Interviewer: The target is DhaS, an HTH-type transcriptional activator of the DhaKLM operon from Clostridia. Its sequence is: MADSNITKSALASALKELMETTPFAKITVSDICAKCNMNRKSFYYHFKDKFDLVNWIYDVEYLSHVQIGENLIGWDSVLHLCDYFYENKDFYRKVMKVEDQNSFINHFRDIVSPLMEEDIREILGEKTDAEFYVNFFCDAVICAFGRWISQKEPMPPKEFVNMMKSCIKVVAITQERMENE

The binder is a 125-residue nanobody, which starts as: QVQLQESGGGLVQAGGSLRLSCTTSGFTSLIYILSWFRQAPGEEREFVGAIIVRDGETYYADSVKGRFTISRDNAKNTFYLQMNSLKTEDTAVYYCAALKLEPTGLLAFSLKFYWGQGTQVTVSS

This is the structural model for those sequences.
């Protein structure tokens, strides 16, 4: 009886090896299984598709960088996440290019959306229809992040985080100027 | 906010078993990890084990691997620590904890651990 984590780790390693020489879009479940000597039924027992495998890689690897029992607060938490993506940018820029309902971008959106919804409702009231606001801010964050990680030479994570902070400052100053006119 | 409450602690003889429970309540969305820690007098808080909420994967400290098991009952918002083959060195206050992802502003967030009150486990020889 095979350990589920051992099997999932073998599939993850096979995918990463294949991506060194093959675009993610062209890699099939059969290719992944052949690389690690598994059948396709074993893959589908664990994952719906190759995007689900990517999402699992993200969940496991990012969690391994979280120091258990210690808090990460505010912009330090954002920097920690950006450091992870920068360290692994060759992998993530390849998977972020592919559009699919199960894509990594949608997985990331599923994580971010509830955070923004909670924040919007706290600001505007618990009964607010937050959908427009969440979509507006999620789209902006995902687009900025995706563009950053896809650059040939992305700016360092600390610089990227500082630019994100500056975007908030620009909006606040602009609004204040408009109200004083 | 999320609230955690442990139960099931007590006195047990070496070689015995004990099951701890942790009930989560309040605002429980965006919890990534549910975990158990312990702290013996005069020592730092020590990791015991954890379960990743999204996919149910578990992992354990080497000192308890094979003896302790974490499980969940989603219907009751409760997760458990089953402790078998207890040793005197397992004597500690046991805490449950939840790692929660929280907003800190529109573009910033926090990863915070929320802690229960602790329950005493005493293993006598």
């Amino acid at each position: 009886m095979a350990d589920s984590n051992i099997t999932k780790s073998a599939l993850a390693s096979a995918l990463k090896e294949l991506m060194e020489t093959t675009p993610f879009a062209k890699i099939t479940v059969s290719d992944i299984c052949a690389k690690c000597n598994m059948n396709r039924k074993s893959f589908y027992y664990h994952f719906k598709d190759k995007f689900d495998l990517v999402n699992w890689i993200y969940d496991v690897e990012y969690l391994s960088h979280v120091q258990i029992g210690e808090n990460l607060i505010g912009w330090d938490s954002v920097l920690h996440l950006c450091d992870y993506f920068y360290e692994n940018k060759d992998f993530y820029r390849k998977v972020m290019k592919v559009e699919d309902q199960n894509s990594f971008i949608n997985h990331f959106r599923d994580i971010v959306s509830p955070l923004m919804e909670e924040d919007i409702r706290e600001i505007l009231g618990e009964k607010t229809d937050a959908e427009f606001y969440v979509n507006f801010f999620c789209d902006a964050v995902i687009c900025a992040f995706g563009r950053w990680i896809s650059q040939k030479e992305p700016m360092p994570p600390k610089e990227f985080v500082n630019m994100m902070k500056s975007c908030i400052k620009v909006v606040a100053i602009t609004q204040e100027r408009m109200e004083n006119e | 906010q999320v609230q955690l409450q442990e139960s099931g602690g007590g006195l047990v003889q070496a070689g015995g078993s004990l099951r701890l429970s942790c009930t989560t309540s309040g605002f429980t969305s965006l919890i990534y990890i549910l975990s158990w820690f312990r702290q013996a007098p005069g020592e730092e808080r020590e990791f015991v084990g954890a379960i990743i909420v999204r996919d149910g994967e578990t992992y354990y400290a080497d000192s308890v691997k094979g003896r302790f098991t974490i499980s969940r009952d989603n219907a009751k918002n409760t997760f458990y620590l089953q402790m078998n083959s207890l040793k005197t060195e397992d004597t500690a206050v046991y805490y449950c904890a939840a790692l929660k992802l929280e907003p800190t502003g529109l573009l910033a967030f926090s990863l915070k651990f929320y802690w229960g009150q602790g329950t005493q486990v005493t293993v006598s020889s």

Where does it sit?

Designer: Across several target helices and the loop from Gln67 to Gly74. The nanobody's CDR3 pairs with that loop's backbone and reaches a nonpolar surface around target Trp75. Numbering is sequential along each chain, with no antibody scheme. All structures and outcomes here are computed, and none is measured.

Interviewer: Each step is compared with the baseline, the best design so far. What does the swap p.Ser110Thr do in CDR3?

Designer: It is expected to hurt. Like serine, threonine lies against target Ile73 and hydrogen-bonds to the Gly74 backbone. Binder Pro103 and Lys112 lose contact with target Leu115 and Ile73 respectively, so the added methyl may nudge CDR3 out of place.

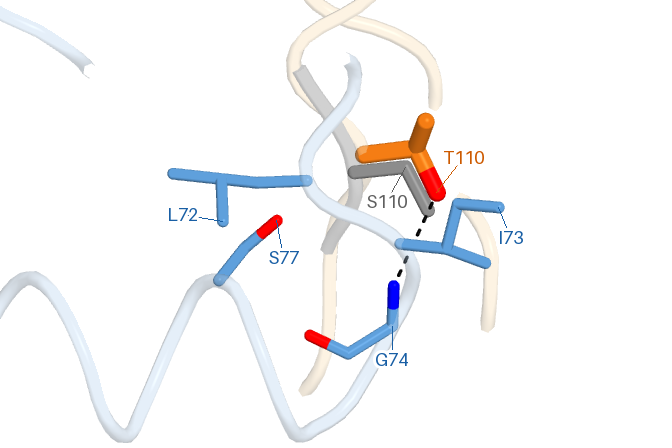
Swap p.Ser110Thr, with the old side chain gray, the new one orange, and target Leu72, Ile73, Gly74 and Ser77 blue. Only one of the repeated predictions is pictured each time, with dashes for its possible hydrogen bonds; the discussion ignores those that don't recur across predictions.

Interviewer: And p.Ile33Thr, in CDR1?

Designer: Predicted binding is stronger, and this becomes the baseline. Threonine keeps isoleucine's contact with target Leu63 and adds a hydrogen bond to Gln67. Having both a methyl and a hydroxyl probably suits this partly polar spot.

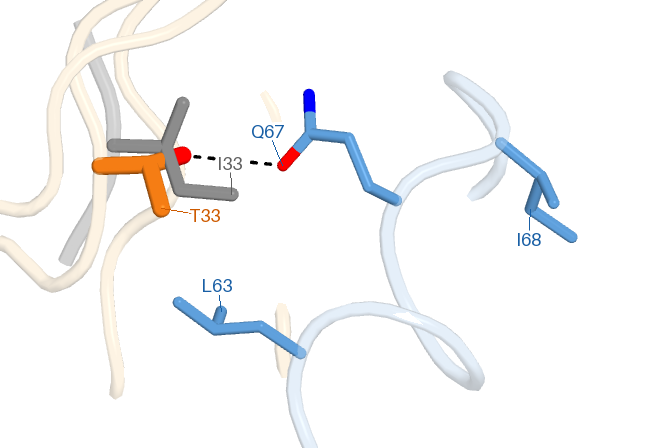
Swap p.Ile33Thr beside target Leu63, Gln67 and Ile68.

Interviewer: What about p.Leu106Gly, in CDR3?

Designer: Predicted binding is about the same, so the baseline stays. Leucine rests against target Ile120 and Phe137, with a backbone hydrogen bond to Asp119, whereas glycine only grazes Asp119. Binder Leu107 picks up target Val141, which may offset some of the loss.

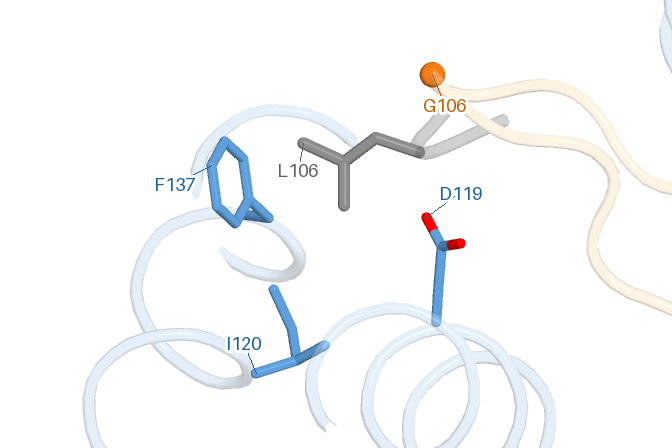
Swap p.Leu106Gly with target Asp119, Ile120 and Phe137.

Interviewer: How does p.Tyr32Lys/p.Phe109Asp fare, spanning CDR1 and CDR3?

Designer: It is expected to make little difference and is not kept. Lys32 retains target Leu63 but loses Tyr62. Asp109 gives up the ring's packing against target Ser77, Val78 and Leu81, loses the backbone bond to Gly74, and sits near the like charge of Asp119. New contacts from binder Ile52 and Tyr59 might compensate, but the two swaps' effects can't be separated.

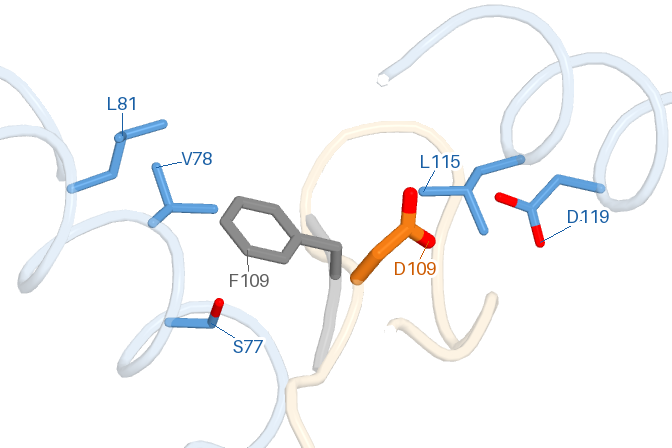
Swap p.Phe109Asp among target Ser77, Val78, Leu81, Leu115 and Asp119.

Interviewer: What happens with p.Leu107Met, in CDR3?

Designer: Predicted binding hardly moves, and leucine stays. Methionine keeps target Trp75 and Ile168 and also reaches Val141 and Met164. Leucine apparently covers this nonpolar patch well enough already.

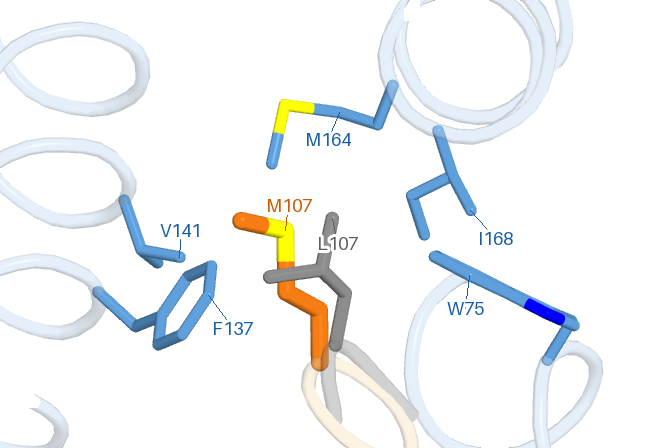
Swap p.Leu107Met with target Trp75, Val141, Met164 and Ile168.

Interviewer: And p.Lys112Ile, further along that loop?

Designer: That is expected to help, and it joins the baseline. Lysine touches target Asn71 and Ile73, isoleucine only Asn71. Elsewhere, binder Ile52 gains target Asp59, and binder Glu57 gains target Trp56. The local contacts don't explain the benefit, though a beta-branched residue may favor the extended backbone that pairs with the target loop.

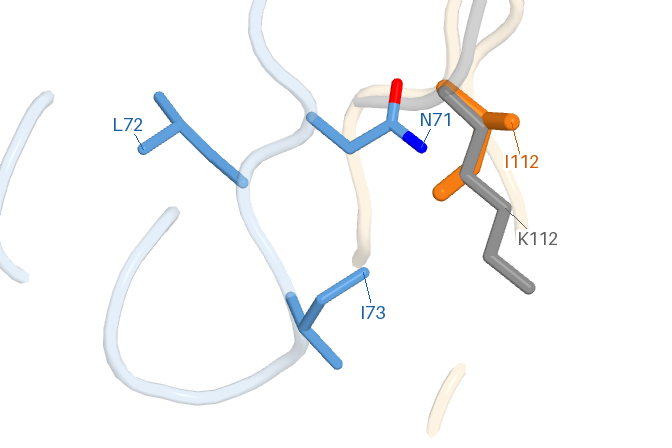
Swap p.Lys112Ile beside target Asn71, Leu72 and Ile73.

Interviewer: What comes of p.Tyr32Leu/p.Thr104Ala, in CDR1 and CDR3?

Designer: This is expected to be a stronger binder, and both swaps carry forward. Position 32 still meets target Leu63, and position 104 still only brushes target Gly74 and Asp119. Binder Ile52 gains target Val60, while binder Tyr59 trades target Leu63 for Ser64. CDR2 may settle better, but neither swap can take the credit alone.

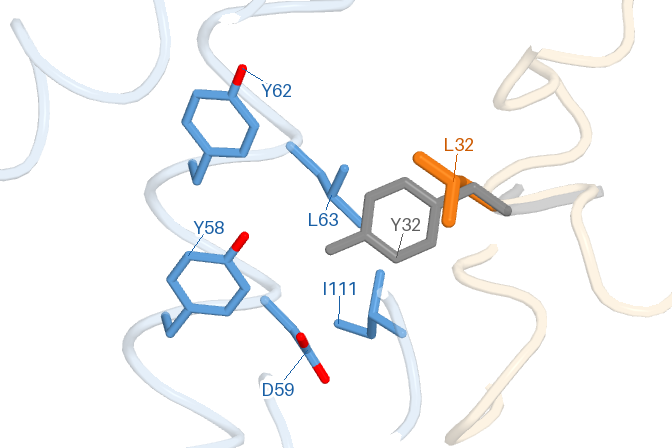
Swap p.Tyr32Leu near target Asp59, Tyr62, Leu63 and Ile111.

Interviewer: How about p.Thr58Ser/p.Ser110Thr, in CDR2 and CDR3?

Designer: Predicted binding is weaker. Position 58 goes from a faint contact with target Asn5 to a backbone hydrogen bond, and Thr110 keeps serine's contacts, but binder Arg54 loses target His107. Thr110 is the likelier cause, given its earlier result alone.

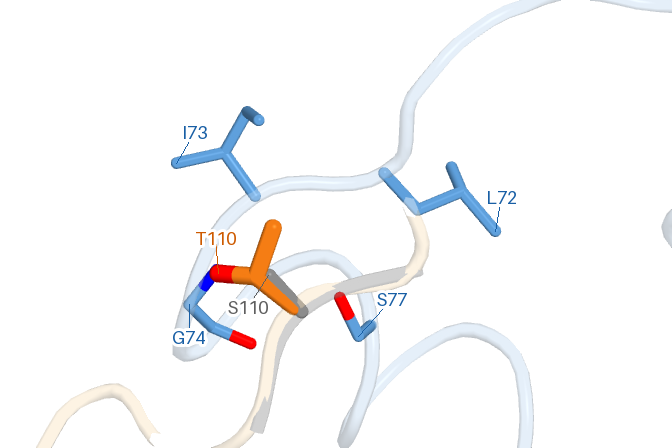
Swap p.Ser110Thr against target Leu72, Ile73, Gly74 and Ser77.

Interviewer: What does p.Phe113Leu do, near the end of CDR3?

Designer: It is expected to hurt, so phenylalanine stays. Leucine keeps target Gly69, Glu70 and the backbone hydrogen bond to Asn71, but no longer reaches Gln67. A broad, flat ring probably covers this loop better.

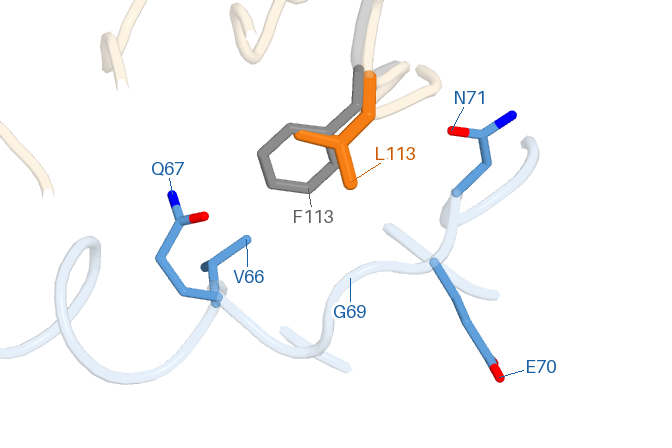
Swap p.Phe113Leu with target Gln67, Gly69, Glu70 and Asn71.

Interviewer: And p.Leu106Asn/p.Ala108Leu, both in CDR3?

Designer: That pair is expected to give a weaker binder. Asn106 loses target Ile120 and Phe137, while Leu108 meets target Gly74 and Trp75 as alanine does. Binder Leu107 comes off target Trp75 and Ile168, and binder Phe109 off target Val78. Since glycine is tolerated at 106, crowding at 108 is plausible, though this step doesn't isolate it.

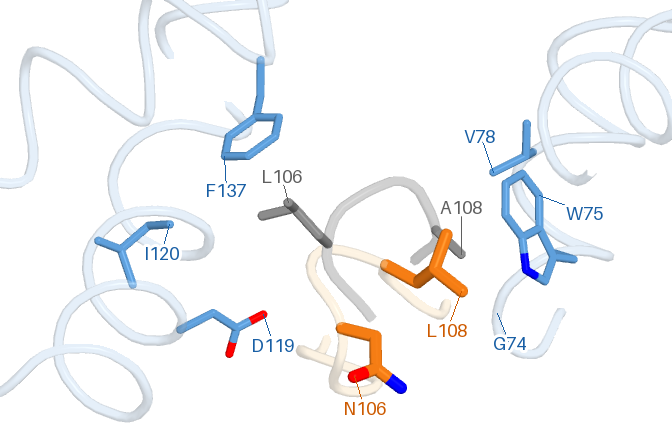
Swaps p.Leu106Asn/p.Ala108Leu with target Gly74, Trp75, Ile120 and Phe137.

Interviewer: What about p.Pro103Val/p.Ala108Val, in the same stretch?

Designer: Predicted binding is weaker, leaving the baseline as it is. Val103 keeps target Leu115 and trades Glu118 for Asp119. Val108 keeps alanine's contacts, but binder Leu106 loses target Ile120, and binder Leu107 again loses target Trp75. Bulk at 108 may displace its neighbors, or losing proline's rigidity may matter.

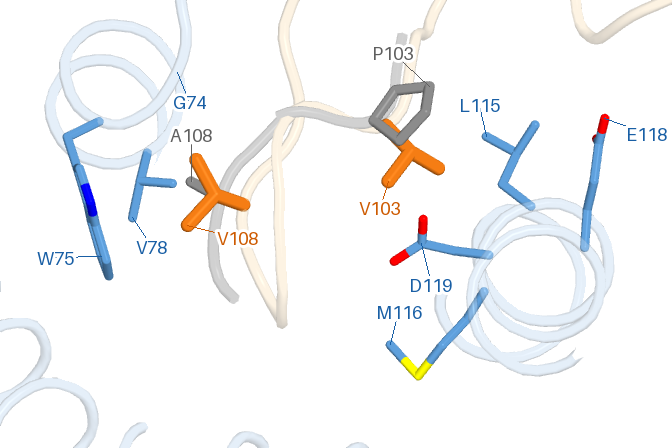
Swaps p.Pro103Val/p.Ala108Val near target Gly74, Trp75, Leu115, Glu118 and Asp119.

Interviewer: How does p.Ser110Tyr fare?

Designer: It is expected to be a far weaker binder. Tyrosine lies against target Ile73 and Gly74 but loses the hydrogen bond to the Gly74 backbone. Its hydroxyl probably sits too far out to stand in for serine's.

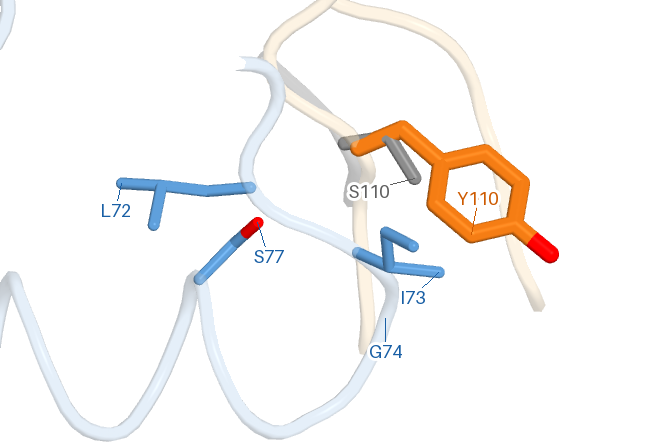
Swap p.Ser110Tyr beside target Leu72, Ile73, Gly74 and Ser77.

Interviewer: And p.Ile112Asp?

Designer: That is expected to hurt, so isoleucine stays. Both residues touch target Asn71, and the contacts offer no explanation. Isoleucine outranks both lysine and aspartate here, suggesting a preference for an uncharged or beta-branched side chain.

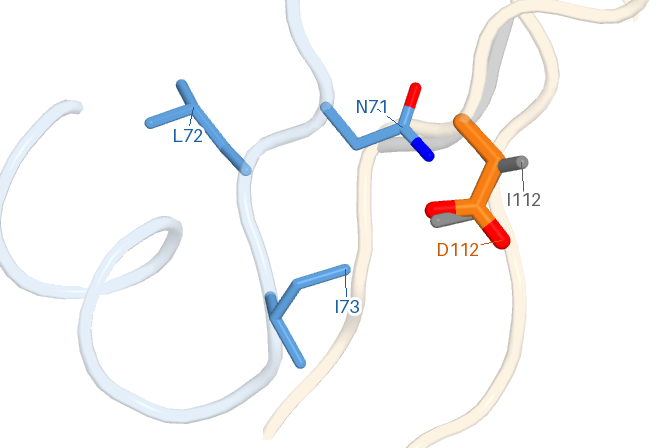
Swap p.Ile112Asp with target Asn71, Leu72 and Ile73.

Interviewer: What happens with p.Phe109Leu/p.Ser110Arg?

Designer: Predicted binding is far weaker. In the baseline, both positions hydrogen-bond to target Gly74, and the ring packs against target Ser77, Val78, Leu81 and Leu115. The variant can't be placed reliably, so its contacts are unknown. Arginine may be too large, as tyrosine seems to be, but the leucine could contribute.

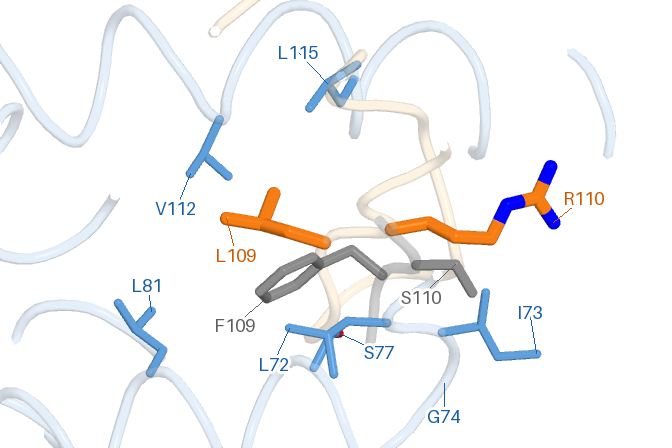
Swaps p.Phe109Leu/p.Ser110Arg with target Ile73, Gly74, Ser77, Leu81 and Leu115.

Interviewer: What does p.Ser110Ala do?

Designer: It is expected to hurt. Alanine lacks the hydroxyl that bonds to target Gly74, and only skims that residue, Leu72, Ile73 and Ser77. Being small is apparently not enough.

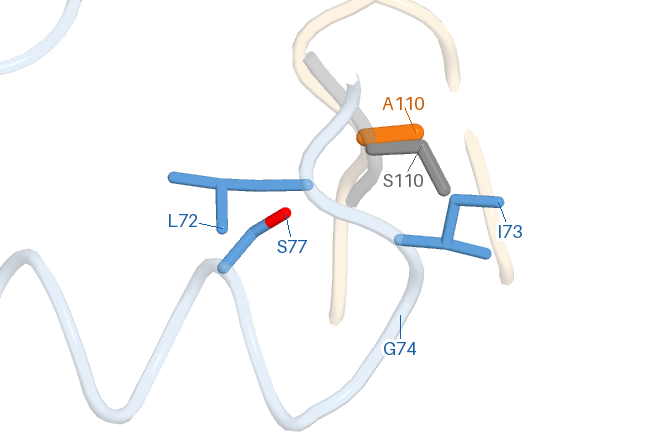
Swap p.Ser110Ala near target Leu72, Ile73, Gly74 and Ser77.

Interviewer: And p.Ser110Trp?

Designer: Predicted binding is much weaker, and serine stays. Tryptophan touches target Ile73 without the bond to Gly74. Alanine loses that bond too at a smaller cost, so bulk probably adds its own penalty.

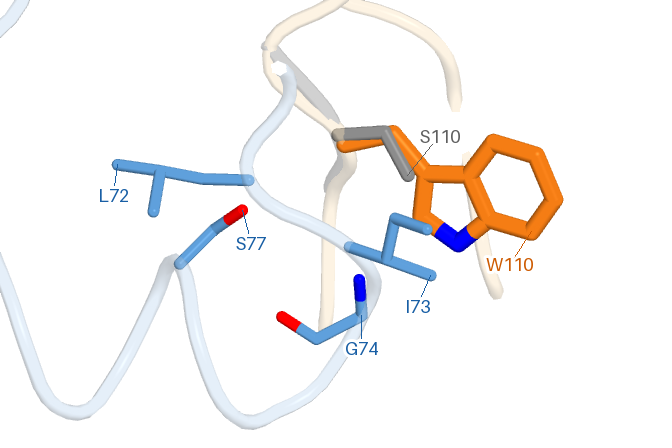
Swap p.Ser110Trp with target Leu72, Ile73, Gly74 and Ser77.

Interviewer: How about p.Phe113Glu?

Designer: It is expected to hurt badly. The backbone bond to target Asn71 survives, but the packing against Gln67, Gly69 and Glu70 goes. Binder Thr33 and Phe47 also lose target Gln67. This costs more than leucine does, perhaps because a negative charge near target Glu70 compounds the loss of nonpolar cover.

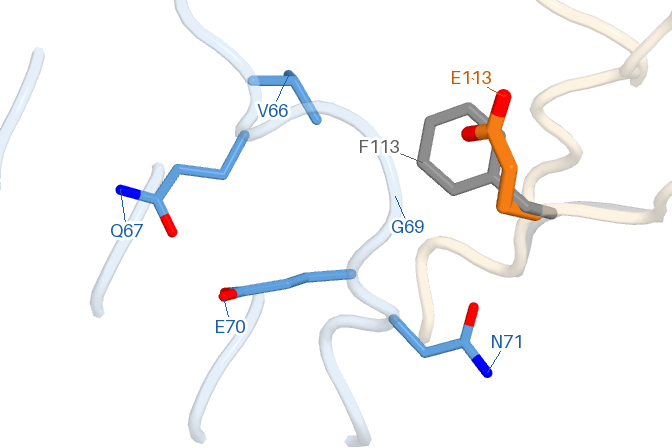
Swap p.Phe113Glu beside target Gln67, Gly69, Glu70 and Asn71.

Interviewer: What about p.Leu107Phe?

Designer: Predicted binding is essentially unchanged, so the baseline keeps leucine. The ring retains target Trp75 and Ile168 and adds Phe137 and Val141. As with methionine, touching more of this patch brings no clear advantage.

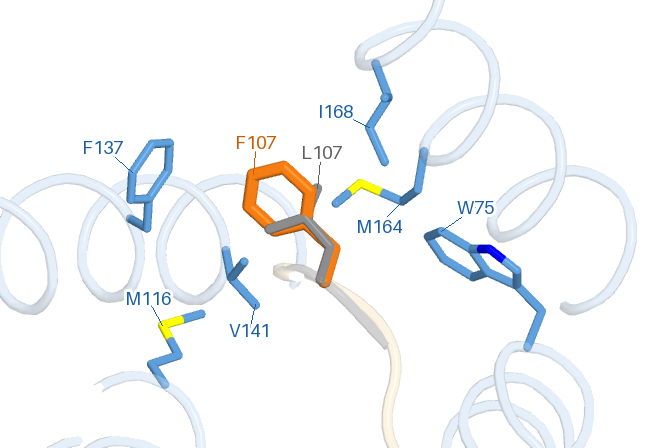
Swap p.Leu107Phe among target Trp75, Phe137, Val141 and Ile168.

Interviewer: Which design comes out best overall?

Designer: The one carrying p.Tyr32Leu/p.Ile33Thr/p.Thr104Ala/p.Lys112Ile. It is expected to be a far stronger binder than the start, and its interface is modelled with confidence. Its sequence is: QVQLQESGGGLVQAGGSLRLSCTTSGFTSLILTLSWFRQAPGEEREFVGAIIVRDGETYYADSVKGRFTISRDNAKNTFYLQMNSLKTEDTAVYYCAALKLEPAGLLAFSLIFYWGQGTQVTVSS

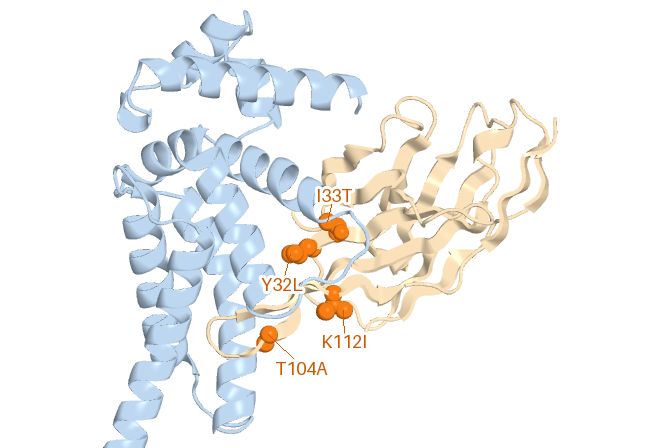
The whole final complex, target pale blue and binder pale orange, with side chains that differ from the start as orange spheres.

Interviewer: So what does this target want from a binder?

Designer: The predictions favor a CDR3 fitted closely to the target loop, with backbone hydrogen bonds from binder positions 109, 111 and 113. Serine is preferred at 110, where a small side chain offers a hydroxyl to target Gly74. Phenylalanine is preferred at 113, covering target Gln67, Gly69 and Glu70, and isoleucine at 112. In CDR1, they favor Thr33, which bonds to target Gln67. Leu32 and CDR3's Ala104 are supported only as a pair.

Binder position 107 accepts leucine, methionine or phenylalanine against target Trp75, and 106 tolerates glycine. Even Phe109 can give way to aspartate, at least alongside Lys32. The predictions argue against enlarging Ser110 or removing its hydroxyl, putting charge at 112, or losing the ring at 113, especially to an acid. More tentatively, since the evidence comes from paired swaps, they favor keeping Ala108 small.